Biochemist: The target is a PadR family transcriptional regulator from bacteria.
Target sequence: MLNKELVAASSTPLILSILAEGESYGYEIIQRISELSEEEISWSEGMLYPVLHRLEKEELVTSEWRLMDSGRKRKYYRLNKKGVSALQEEKHQWGIVNNTLNRLWKGSYA
Starting nanobody sequence: EVQLVESGGGVVQPGGSLRLSCVASRITSSDNIMAWYRQTPGNQRDWLATIISDGVALYADSVKGRFTVSRDNAKNTVYLQMNSLRPEDTALYYCRDLDTNYWGQGTLVTVSS

Structure prediction before any mutation:
């Protein structure tokens, strides 16, 4: 389980990256994160939905209710224009940190 | 109603280049988000790139550095420039309007010697 600060910092780029591949809904997002992390990251709905609400309030994503074949409604989320730009910046910032750390770790043990 | 028409697919040798076009039959929005996907038989469509109206673009790692997405808003056209093509790039290529969820019909790219 990631610590609180790392969960908070990574939640935006993780969700936006999943939505860059196409629209999705809450359960599917949780499952996708778990799959991509080989189950090292396991989010609850209680962790996910506050972040989705914040991203929607910041106008990075939009949502709509959709009627499923089962007759139940499901809330789908998608990136909007501002969300695409925000994700590009997130990828840049995380790239700087990741590249810097990898150089230090690789050099320390190689 | 929006119709998206891809073109520019064809047969090319490894290392070659192709430029795909996606023309919208009608302007959906100057702020629409457009994306490129590809699909091989029996698989889901794989996301490749997304572009917004001001030219900001995102790329899947599998194509970053080789593919470039661009758009000409005056022509309602989005392009995918594909360089250094490999046999694994063989697929049916689709564009998609992410605001309306409309897809094009696809254009086939075959990379073989």
């Amino acid at each position: 389980m990631l610590n609180k600060e790392l969960v908070a910092a990574s939640s935006t780029p993780l969700i936006l990256s999943i939505l860059a591949e196409g629209e999705s809904y809450g359960y599917e997002i949780i499952q996708r994160i778990s799959e991509l992390s080989e189950e090292e990251i396991s989010w609850s709905e209680g962790m996910l939905y506050p972040v989705l609400h914040r991203l929607e309030k910041e106008e990075l994503v939009t949502s709509e209710w959709r009627l499923m074949d089962s007759g139940r409604k499901r809330k789908y989320y998608r990136l909007n224009k501002k969300g695409v730009s925000a994700l590009q910046e997130e990828k840049h910032q995380w790239g700087i940190v990741n590249n810097t750390l990898n150089r230090l770790w690789k050099g320390s043990y190689a | 109603e929006v119709q998206l028409v891809e073109s520019g697919g064809g047969v090319v040798q490894p290392g070659g280049s192709l430029r795909l076009s996606c023309v919208a039959s009608r302007i959906t929005s100057s702020d629409n988000i457009m994306a490129w996907y590809r699909q091989t038989p029996g698989n889901q469509r794989d996301w490749l790139a997304t572009i917004i109206s001001d030219g900001v673009a995102l790329y899947a790692d599998s194509v970053k550095g080789r593919f470039t997405v661009s758009r000409d808003n005056a022509k309602n056209t989005v392009y995918l420039q594909m360089n250094s093509l490999r046999p694994e790039d063989t697929a049916l290529y689709y564009c998609r309007d992410l605001d309306t969820n409309y897809w094009g019909q696809g254009t086939l790219v075959t990379v073989s010697s």
Residue numbers simply count along each chain, and every structure and binding effect discussed here, however plausible, is computed rather than measured. The first round combines D31K in CDR1 with L58I in CDR2. What do those two residues do in the template, and how does the pair fare?

Structural biologist: The variant is far inferior by the score, so the template stays. Before the change, the binder's Asp31 forms a salt bridge with the target's Lys81, and its Leu58 packs against Val84, Leu87 and Gln88. The model finds no reliable placement for the variant, so there are no new contacts to read. A likely factor is charge: Lys31 would set one positive side chain against another. The share owed to Ile58 can't be separated.

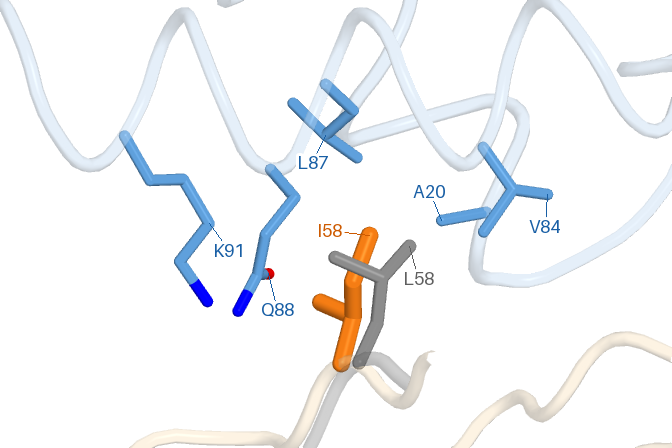
Close-up of L58I, with the old side chain gray, the new one orange and the target's residues blue, among them Val84, Leu87 and Gln88. Throughout, dashed lines are the polar contacts of just the one model drawn; some don't hold up in repeat predictions, and the text doesn't count them.

Biochemist: Next come I52R and Y59E, both in CDR2. What happens there?

Structural biologist: Predicted affinity is much lower, and the template is unchanged. Ile52 packs on the target's Lys81 and Val84, while Tyr59 uses its backbone, not its ring, to hydrogen-bond with Lys91. The variant's pose can't be trusted, so the fate of both contacts is unknown. Arg52 probably suffers from bringing positive charge close to Lys81, though Glu59 may contribute too.

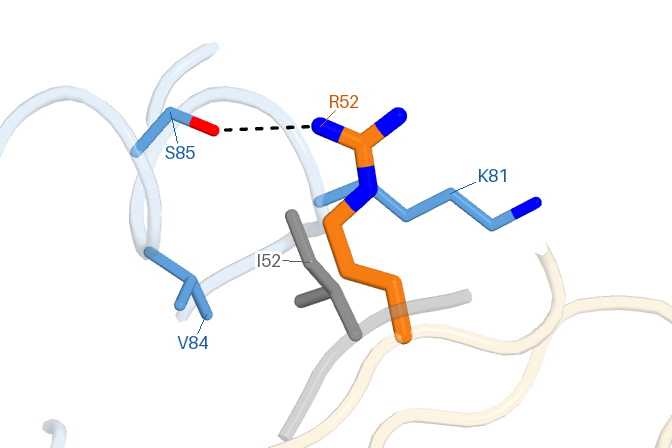
Close-up of I52R, showing the target's Lys81, Val84 and Ser85.

Biochemist: This round pairs S53E in CDR2 with D99E in CDR3. Ser53 hydrogen-bonds to Lys81, and Asp99 only grazes Arg78. How does the acidic pair compare?

Structural biologist: It is superior by the score, and both substitutions are carried into the template. Glu99 now packs on the target's Arg78 and forms a salt bridge with it, perhaps because its side chain is longer than aspartate's. Glu53, by contrast, makes only slight contact with Lys81, so the serine's hydrogen bond is gone. Asp31 also shifts its salt bridge from Lys81 to Arg78. The two substitutions' effects on the score remain entangled.

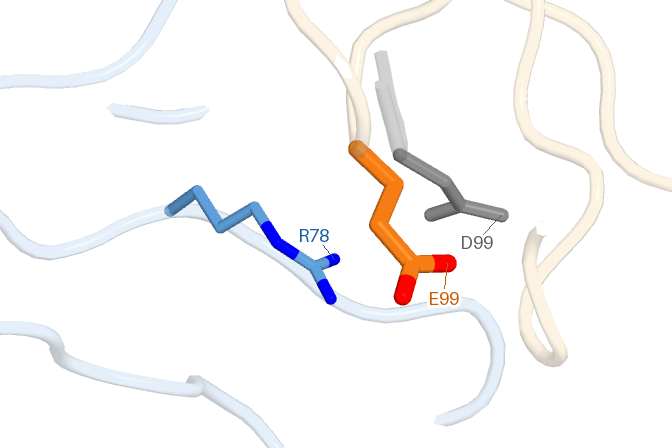
Close-up of D99E beside the target's Arg78.

Biochemist: With Glu53 and Glu99 in place, I52N in CDR2 is tried alongside N101G in CDR3. What is the result?

Structural biologist: Predicted affinity is lower, and neither substitution is kept. Asn52 looks good on contacts: it still packs on the target's Lys81 and Val84, and its side chain adds hydrogen bonds to the backbone of Lys81 and to Ser85. Glu53 also packs on Lys81, and Val56 on Val84. Asn101, however, had a hydrogen bond to Glu23, and Gly101 has no lasting contact. Glycine has no side chain to replace that bond, which may be what costs the design.

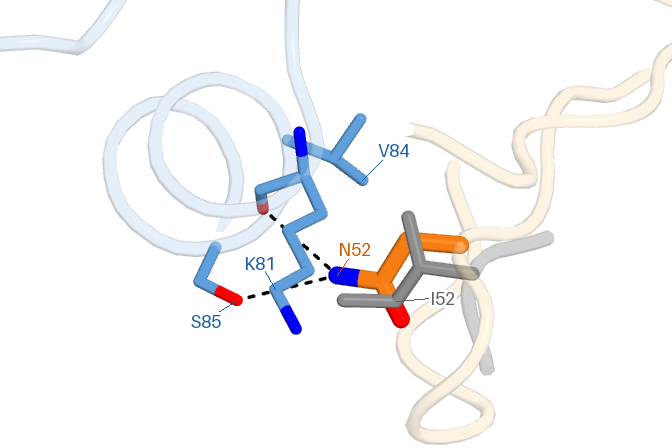
Close-up of I52N, with the target's Lys81, Val84 and Ser85.

Biochemist: I52N returns, now with L98F in CDR3. Leu98 does little more than brush Arg78. Does this partner change the picture?

Structural biologist: The variant is on par with the template, which therefore stays. Asn52 keeps its packing and bonds to the backbone of Lys81, this time without Ser85. Phe98 packs on the target's Ala20, Glu21 and Gly22. Elsewhere, Asp54 gains a salt bridge with Lys81 and Ile33 exchanges Lys81 for Leu79, but Glu99 loses both its packing and its salt bridge with Arg78. The gains and losses may roughly cancel.

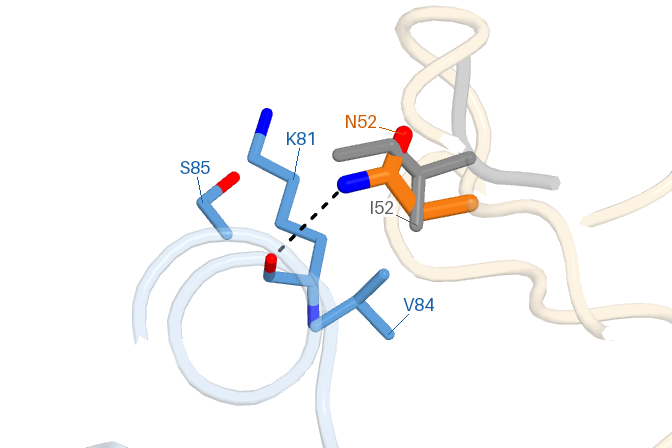
Close-up of I52N in the variant that also carries L98F, with the target's Lys81, Val84 and Ser85.

Biochemist: Now I52N is combined with E99T, which removes the acidic group facing Arg78. Where does that land?

Structural biologist: It is superior by the score, and Asn52 and Thr99 both join the template. Asn52 packs on the target's Lys81 and Val84 and hydrogen-bonds to both the Lys81 backbone and Ser85. Thr99 merely skims Arg78, so that salt bridge is lost. Meanwhile, Asp31 packs on Lys81 and bonds to its backbone, and Asp54 packs there too, although Ile33 lets go of it. A plausible reason is that asparagine offers hydrogen bonds that isoleucine's side chain cannot.

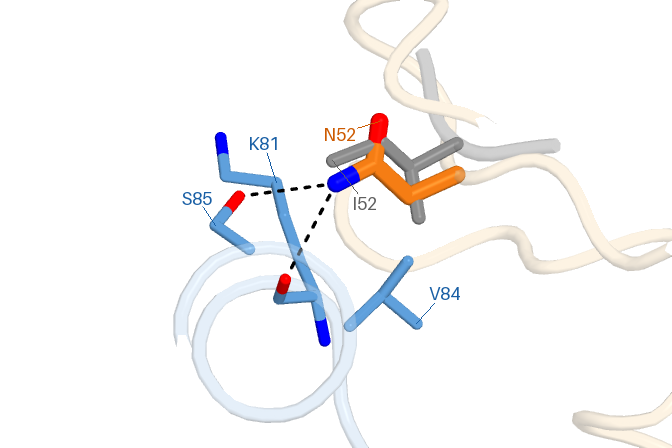
Close-up of I52N in the variant that also carries E99T, with the target's Lys81, Val84 and Ser85.

Biochemist: Three substitutions follow: V56L and L58Y in CDR2, and R96T in CDR3. Val56 packs on Gln88, Leu58 on Val84, Leu87 and Gln88, and Arg96 lightly touches Glu21 and Gly22. What do they do together?

Structural biologist: Predicted affinity is far lower, and the template holds. No dependable pose emerges, so the new side chains can't be assigned contacts. Leu56 and Tyr58 are both larger than what they replace and may crowd the target's helix, but the loss of Arg96 could matter as well.

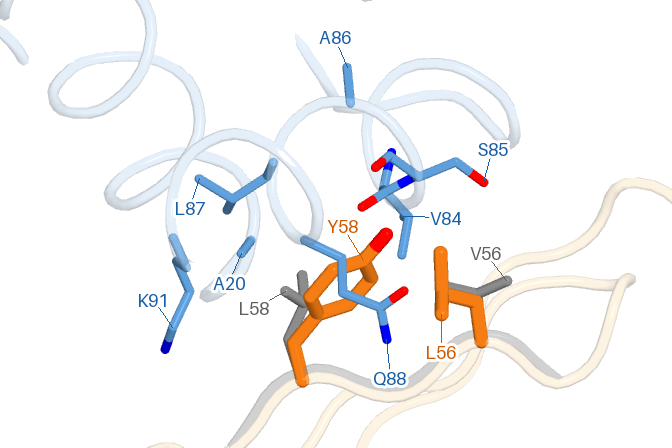
Close-up of V56L and L58Y laid onto the earlier design's pose, with target residues including Val84, Leu87 and Gln88.

Biochemist: S30R in CDR1 and A57V in CDR2 make up this round. Ser30 has no steady target contact, and Ala57 bonds to Gln88 through its backbone. Is there any effect?

Structural biologist: The score is essentially level, so the template remains as it was. Arg30 finds no lasting partner either, and Val57 keeps the backbone hydrogen bond to the target's Gln88. That fits a contact that depends little on the side chain.

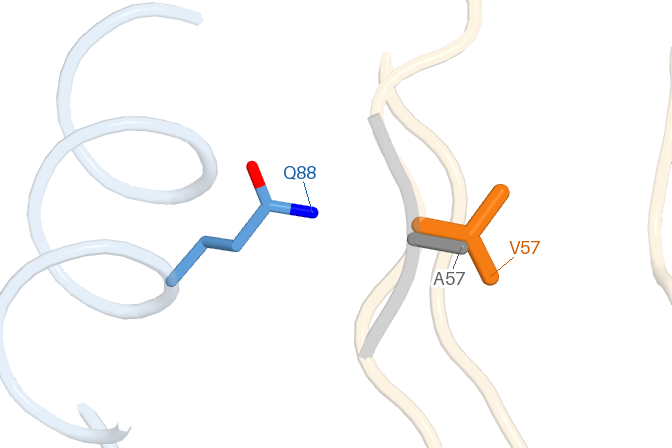
Close-up of A57V next to the target's Gln88.

Biochemist: Here N32D in CDR1 joins L98F in CDR3. Asn32 makes no steady contact, while Leu98 lightly touches Ala20, Gly22 and Arg78. How do they score?

Structural biologist: They are far inferior by the score and are dropped. Asp32 is as free of target contacts as Asn32 was. Phe98 packs on the target's Ala20 and Gly22, an apparent gain, while Asp54 loses its packing on Lys81. These modest shifts don't explain so large a fall.

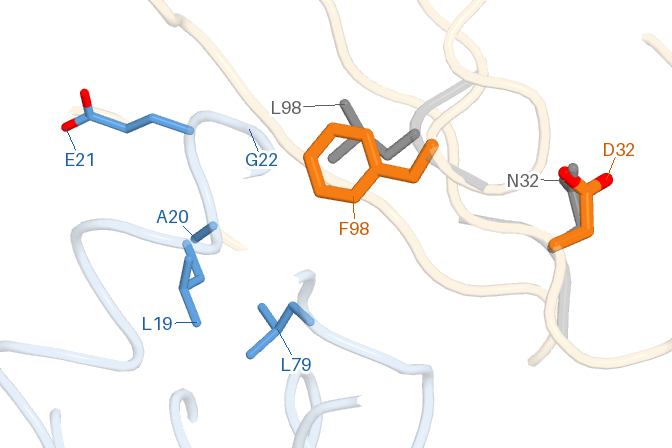
Close-up of N32D and L98F, with target residues including Ala20, Glu21 and Gly22.

Biochemist: N52T now alters the asparagine in the template, together with N101G in CDR3. Can threonine stand in?

Structural biologist: Predicted affinity is much lower, and the template keeps both asparagines. Thr52 still packs on the target's Lys81 and Val84 but loses the hydrogen bonds to the Lys81 backbone and to Ser85. Gly101 again lacks the bond to Glu23. Asp31 also gives up its packing on Asn80 and Lys81 and its bond to the Lys81 backbone. The combined loss of polar contacts probably matters, with no way to divide the blame.

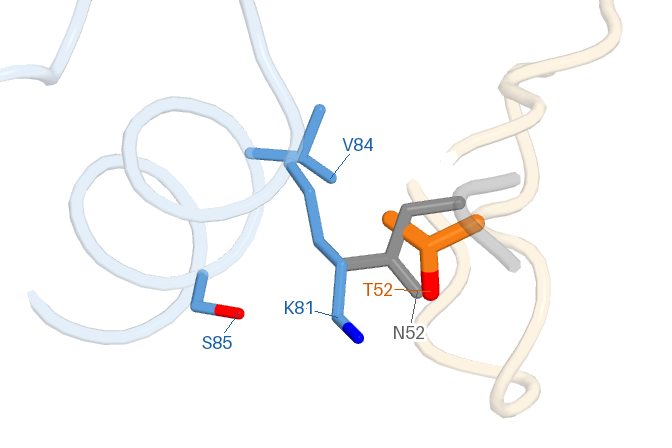
Close-up of N52T, with the target's Lys81, Val84 and Ser85.

Biochemist: D31V in CDR1 is paired with L98Y in CDR3. Asp31 packs on Asn80 and Lys81 and bonds to the Lys81 backbone. What follows?

Structural biologist: The variant is far inferior by the score, so the template is retained. The model can't place it with confidence. Valine has neither the charge nor the hydrogen-bonding ability of aspartate, a likely handicap beside the target's Lys81. Tyr98 may add to the trouble.

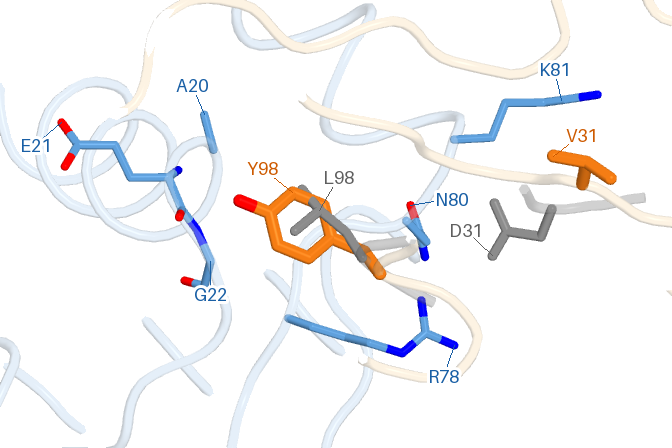
Close-up of D31V and L98Y laid onto the earlier design's pose, with target residues including Ala20, Asn80 and Lys81.

Biochemist: This round has I33V in CDR1, E53S in CDR2 and L98F in CDR3. Ile33 packs on Leu79, Asn80 and Val84, and Glu53 both packs on Lys81 and forms a salt bridge with it. How does the trio do?

Structural biologist: Predicted affinity falls a long way, and none of the three is adopted. With no trustworthy pose, the contacts can't settle the cause. Valine is smaller than isoleucine and may fill the space beside the target's Leu79 and Val84 less well, but the other two substitutions remain suspects.

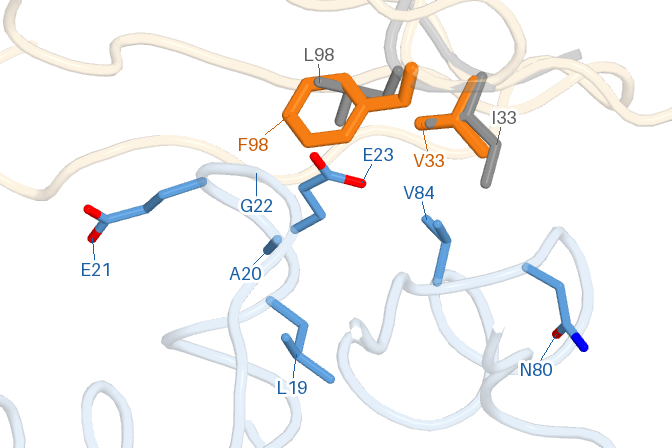
Close-up of I33V and L98F laid onto the earlier design's pose, with target residues including Ala20, Gly22, Asn80 and Val84.

Biochemist: E53S appears again, this time with N32D in CDR1 and Y59P in CDR2. What does this set do?

Structural biologist: It is superior by the score, and all three substitutions enter the template. The direct contacts hardly advertise it: Asp32 touches nothing steadily, Ser53 only grazes the target's Lys81, and Pro59 only grazes Lys91, without Tyr59's backbone hydrogen bond. Asp31 gains a salt bridge with Lys81 while losing its packing on Asn80 and its bond to the Lys81 backbone. Removing Glu53 may leave Lys81 freer to pair with Asp31, but the contacts don't fully account for the gain.

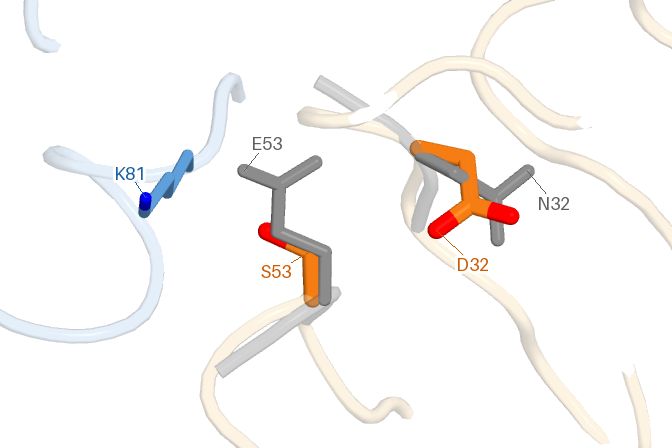
Close-up of N32D and E53S, with the target's Lys81.

Biochemist: D31Y in CDR1 now comes with D54G and L58T in CDR2. Both aspartates pack on Lys81 and form salt bridges with it, and Leu58 still packs on Val84, Leu87 and Gln88. What is the outcome?

Structural biologist: Predicted affinity is far lower, and the template stands. The variant has no pose worth interpreting. Losing two negative charges beside the target's Lys81 is a reasonable suspect, and Thr58 also offers less hydrophobic surface than leucine.

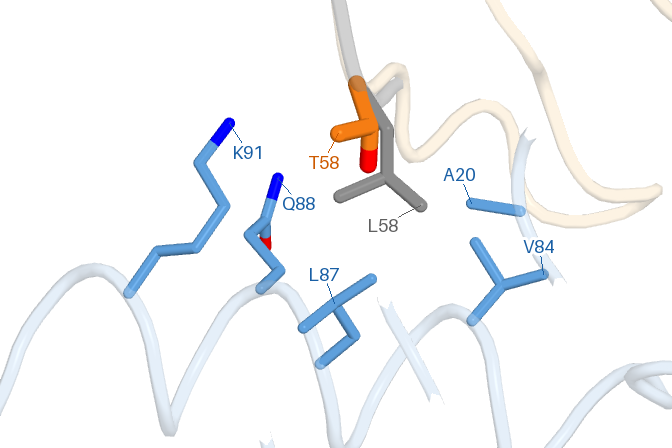
Close-up of L58T laid onto the earlier design's pose, with target residues including Val84, Leu87 and Gln88.

Biochemist: T50L and V56M in CDR2 are joined by N101Y in CDR3. The side chain of Thr50 bonds to the Ala20 backbone, Val56 packs on Val84 and Gln88, and Asn101 bonds to Glu23. Do the bulkier residues help?

Structural biologist: They are far inferior by the score, and the template is kept. Leu50 packs on the target's Ala20 and Val84 but loses the hydrogen bond, while Met56 preserves valine's packing. Tyr101 packs on Glu23, Glu64 and Arg78 and bonds to Glu64 instead of Glu23. New salt bridges link Asp61 to Lys91 and Arg96 to Glu23, and Thr99 packs on Arg78, whereas Asn52 loses Ser85. So many added contacts don't explain the drop.

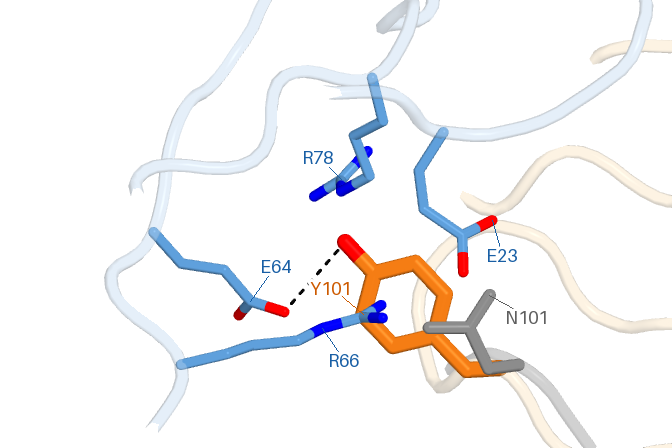
Close-up of N101Y, with the target's Glu23, Glu64, Arg66 and Arg78.

Biochemist: D54S in CDR2 is tested with R96K in CDR3, where Arg96 lightly touches Glu21, Gly22 and Glu23. How sensitive are these positions?

Structural biologist: Predicted affinity is much lower, so the template is unchanged. No pose is reliable enough to compare. Ser54 lacks the charge that Asp54 uses against the target's Lys81, which may explain part of the fall. Lys96 keeps arginine's positive charge, and its contribution is unclear.

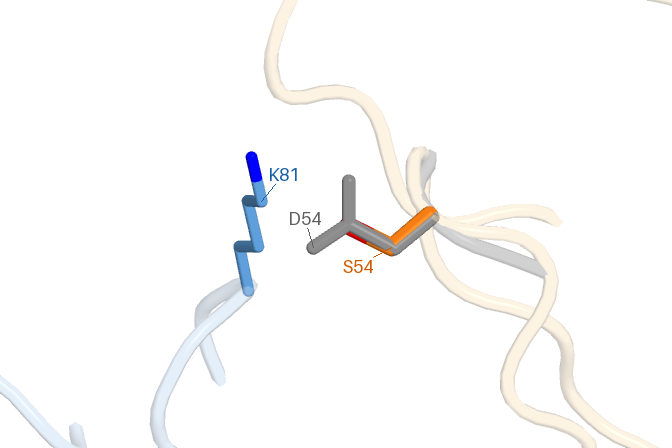
Close-up of D54S laid onto the earlier design's pose, with the target's Lys81.

Biochemist: I33D in CDR1 and V56S in CDR2 both make the binder more polar. What is the effect?

Structural biologist: The pair is far inferior by the score and is not carried forward. The pose is again too uncertain to read. Ile33 sits against the target's Leu79, Asn80 and Val84, and a charged aspartate is probably a poor match for the hydrophobic part of that surface. Ser56 could also weaken the packing on Val84 and Gln88.

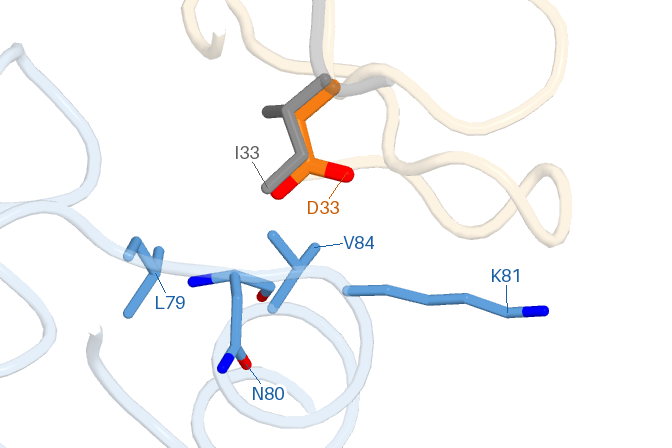
Close-up of I33D laid onto the earlier design's pose, with the target's Leu79, Asn80, Lys81 and Val84.

Biochemist: V56S is tried once more, now with L58E, so both substitutions are in CDR2. How does this version rank?

Structural biologist: Predicted affinity drops sharply, and the template stays. The model offers no firm placement. Glu58 would put a charge where leucine packs on the target's Val84 and Leu87, a probable mismatch, though Ser56 shares the suspicion.

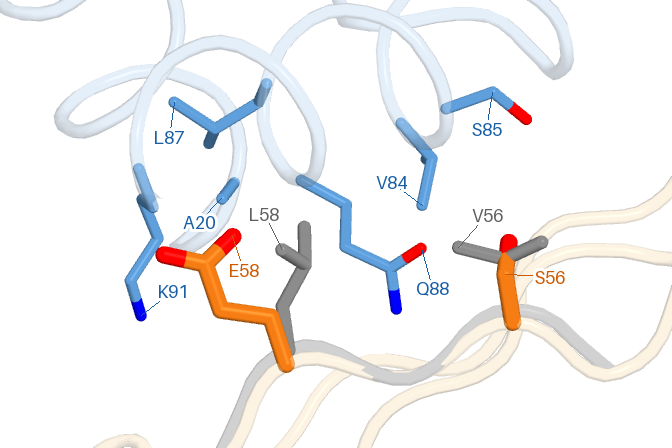
Close-up of V56S and L58E laid onto the earlier design's pose, with target residues including Val84, Leu87 and Gln88.

Biochemist: I33M in CDR1 and T99V in CDR3 keep or add hydrophobic character. Where do they come out?

Structural biologist: They are inferior by the score, though not drastically, and the template remains. Met33 still packs on the target's Asn80 and Val84 but loses Leu79, while Val99 gains packing on Arg78. Three other contacts vanish: Asp31's salt bridge with Lys81, Asn52's bond to Ser85 and Ala57's backbone bond to Gln88. Those losses may outweigh the gain.

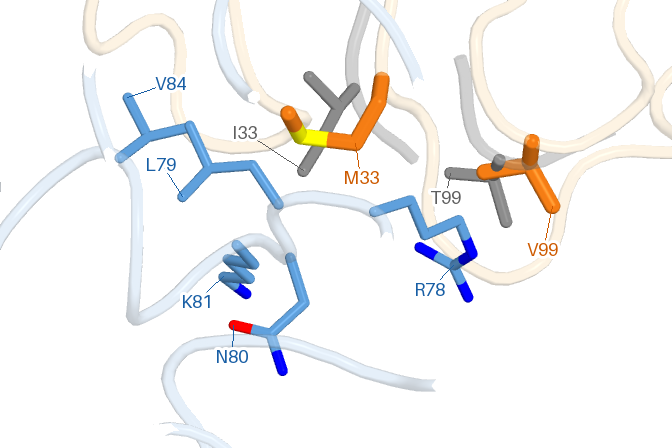
Close-up of I33M and T99V, with target residues including Arg78, Leu79, Asn80 and Val84.

Biochemist: Which design finishes as the best, and how does it differ from the start?

Structural biologist: It is the template set by the N32D, E53S and Y59P round. Relative to the start it carries N32D, I52N, Y59P and D99T, with position 53 back to its original serine. By the score it is far superior to the starting design, and its predicted interface is confident.
Final sequence: EVQLVESGGGVVQPGGSLRLSCVASRITSSDDIMAWYRQTPGNQRDWLATINSDGVALPADSVKGRFTVSRDNAKNTVYLQMNSLRPEDTALYYCRDLTTNYWGQGTLVTVSS

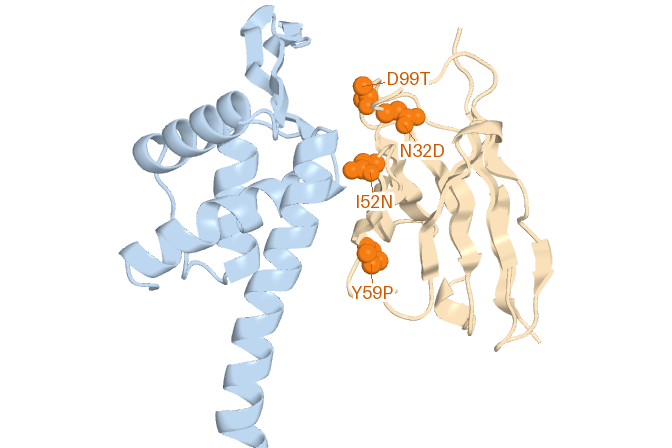
The whole final complex, with the target pale blue, the binder pale orange and the side chains that differ from the start shown as orange spheres.

Biochemist: What, then, does this target want from a binder?

Structural biologist: The predictions favor negative charge facing the target's Lys81. Asp31 and Asp54 supply it, and every replacement tried at either position is far inferior. Beside them, position 52 favors asparagine, which packs on Lys81 and Val84 and hydrogen-bonds to the Lys81 backbone and Ser85.

Against Val84 and its neighbors, the predictions favor hydrophobic side chains of the present size: Ile33, Val56 and Leu58. Polar, charged and even similar hydrophobic replacements all sit in inferior variants. Near Ala20 and Glu23, Thr50 and Asn101 are best kept for their hydrogen bonds. Tyr37 and Trp47 also make contacts there, but they are never varied.

Some positions are less clear. Threonine at 99 belongs to the best design, although glutamate there also features in a superior round. Position 53 accepts serine or glutamate, depending on its surroundings. Proline at 59 and aspartate at 32 arrive together, so neither can claim the gain. Aromatic residues at 98 never improve the score, and both changes to Arg96 occur in far inferior variants.

What to avoid is positive charge near Lys81, charge against Val84 and Leu87, and counting contacts as proof of gain. Every round changes at least two residues, so these remain leanings, not isolated effects.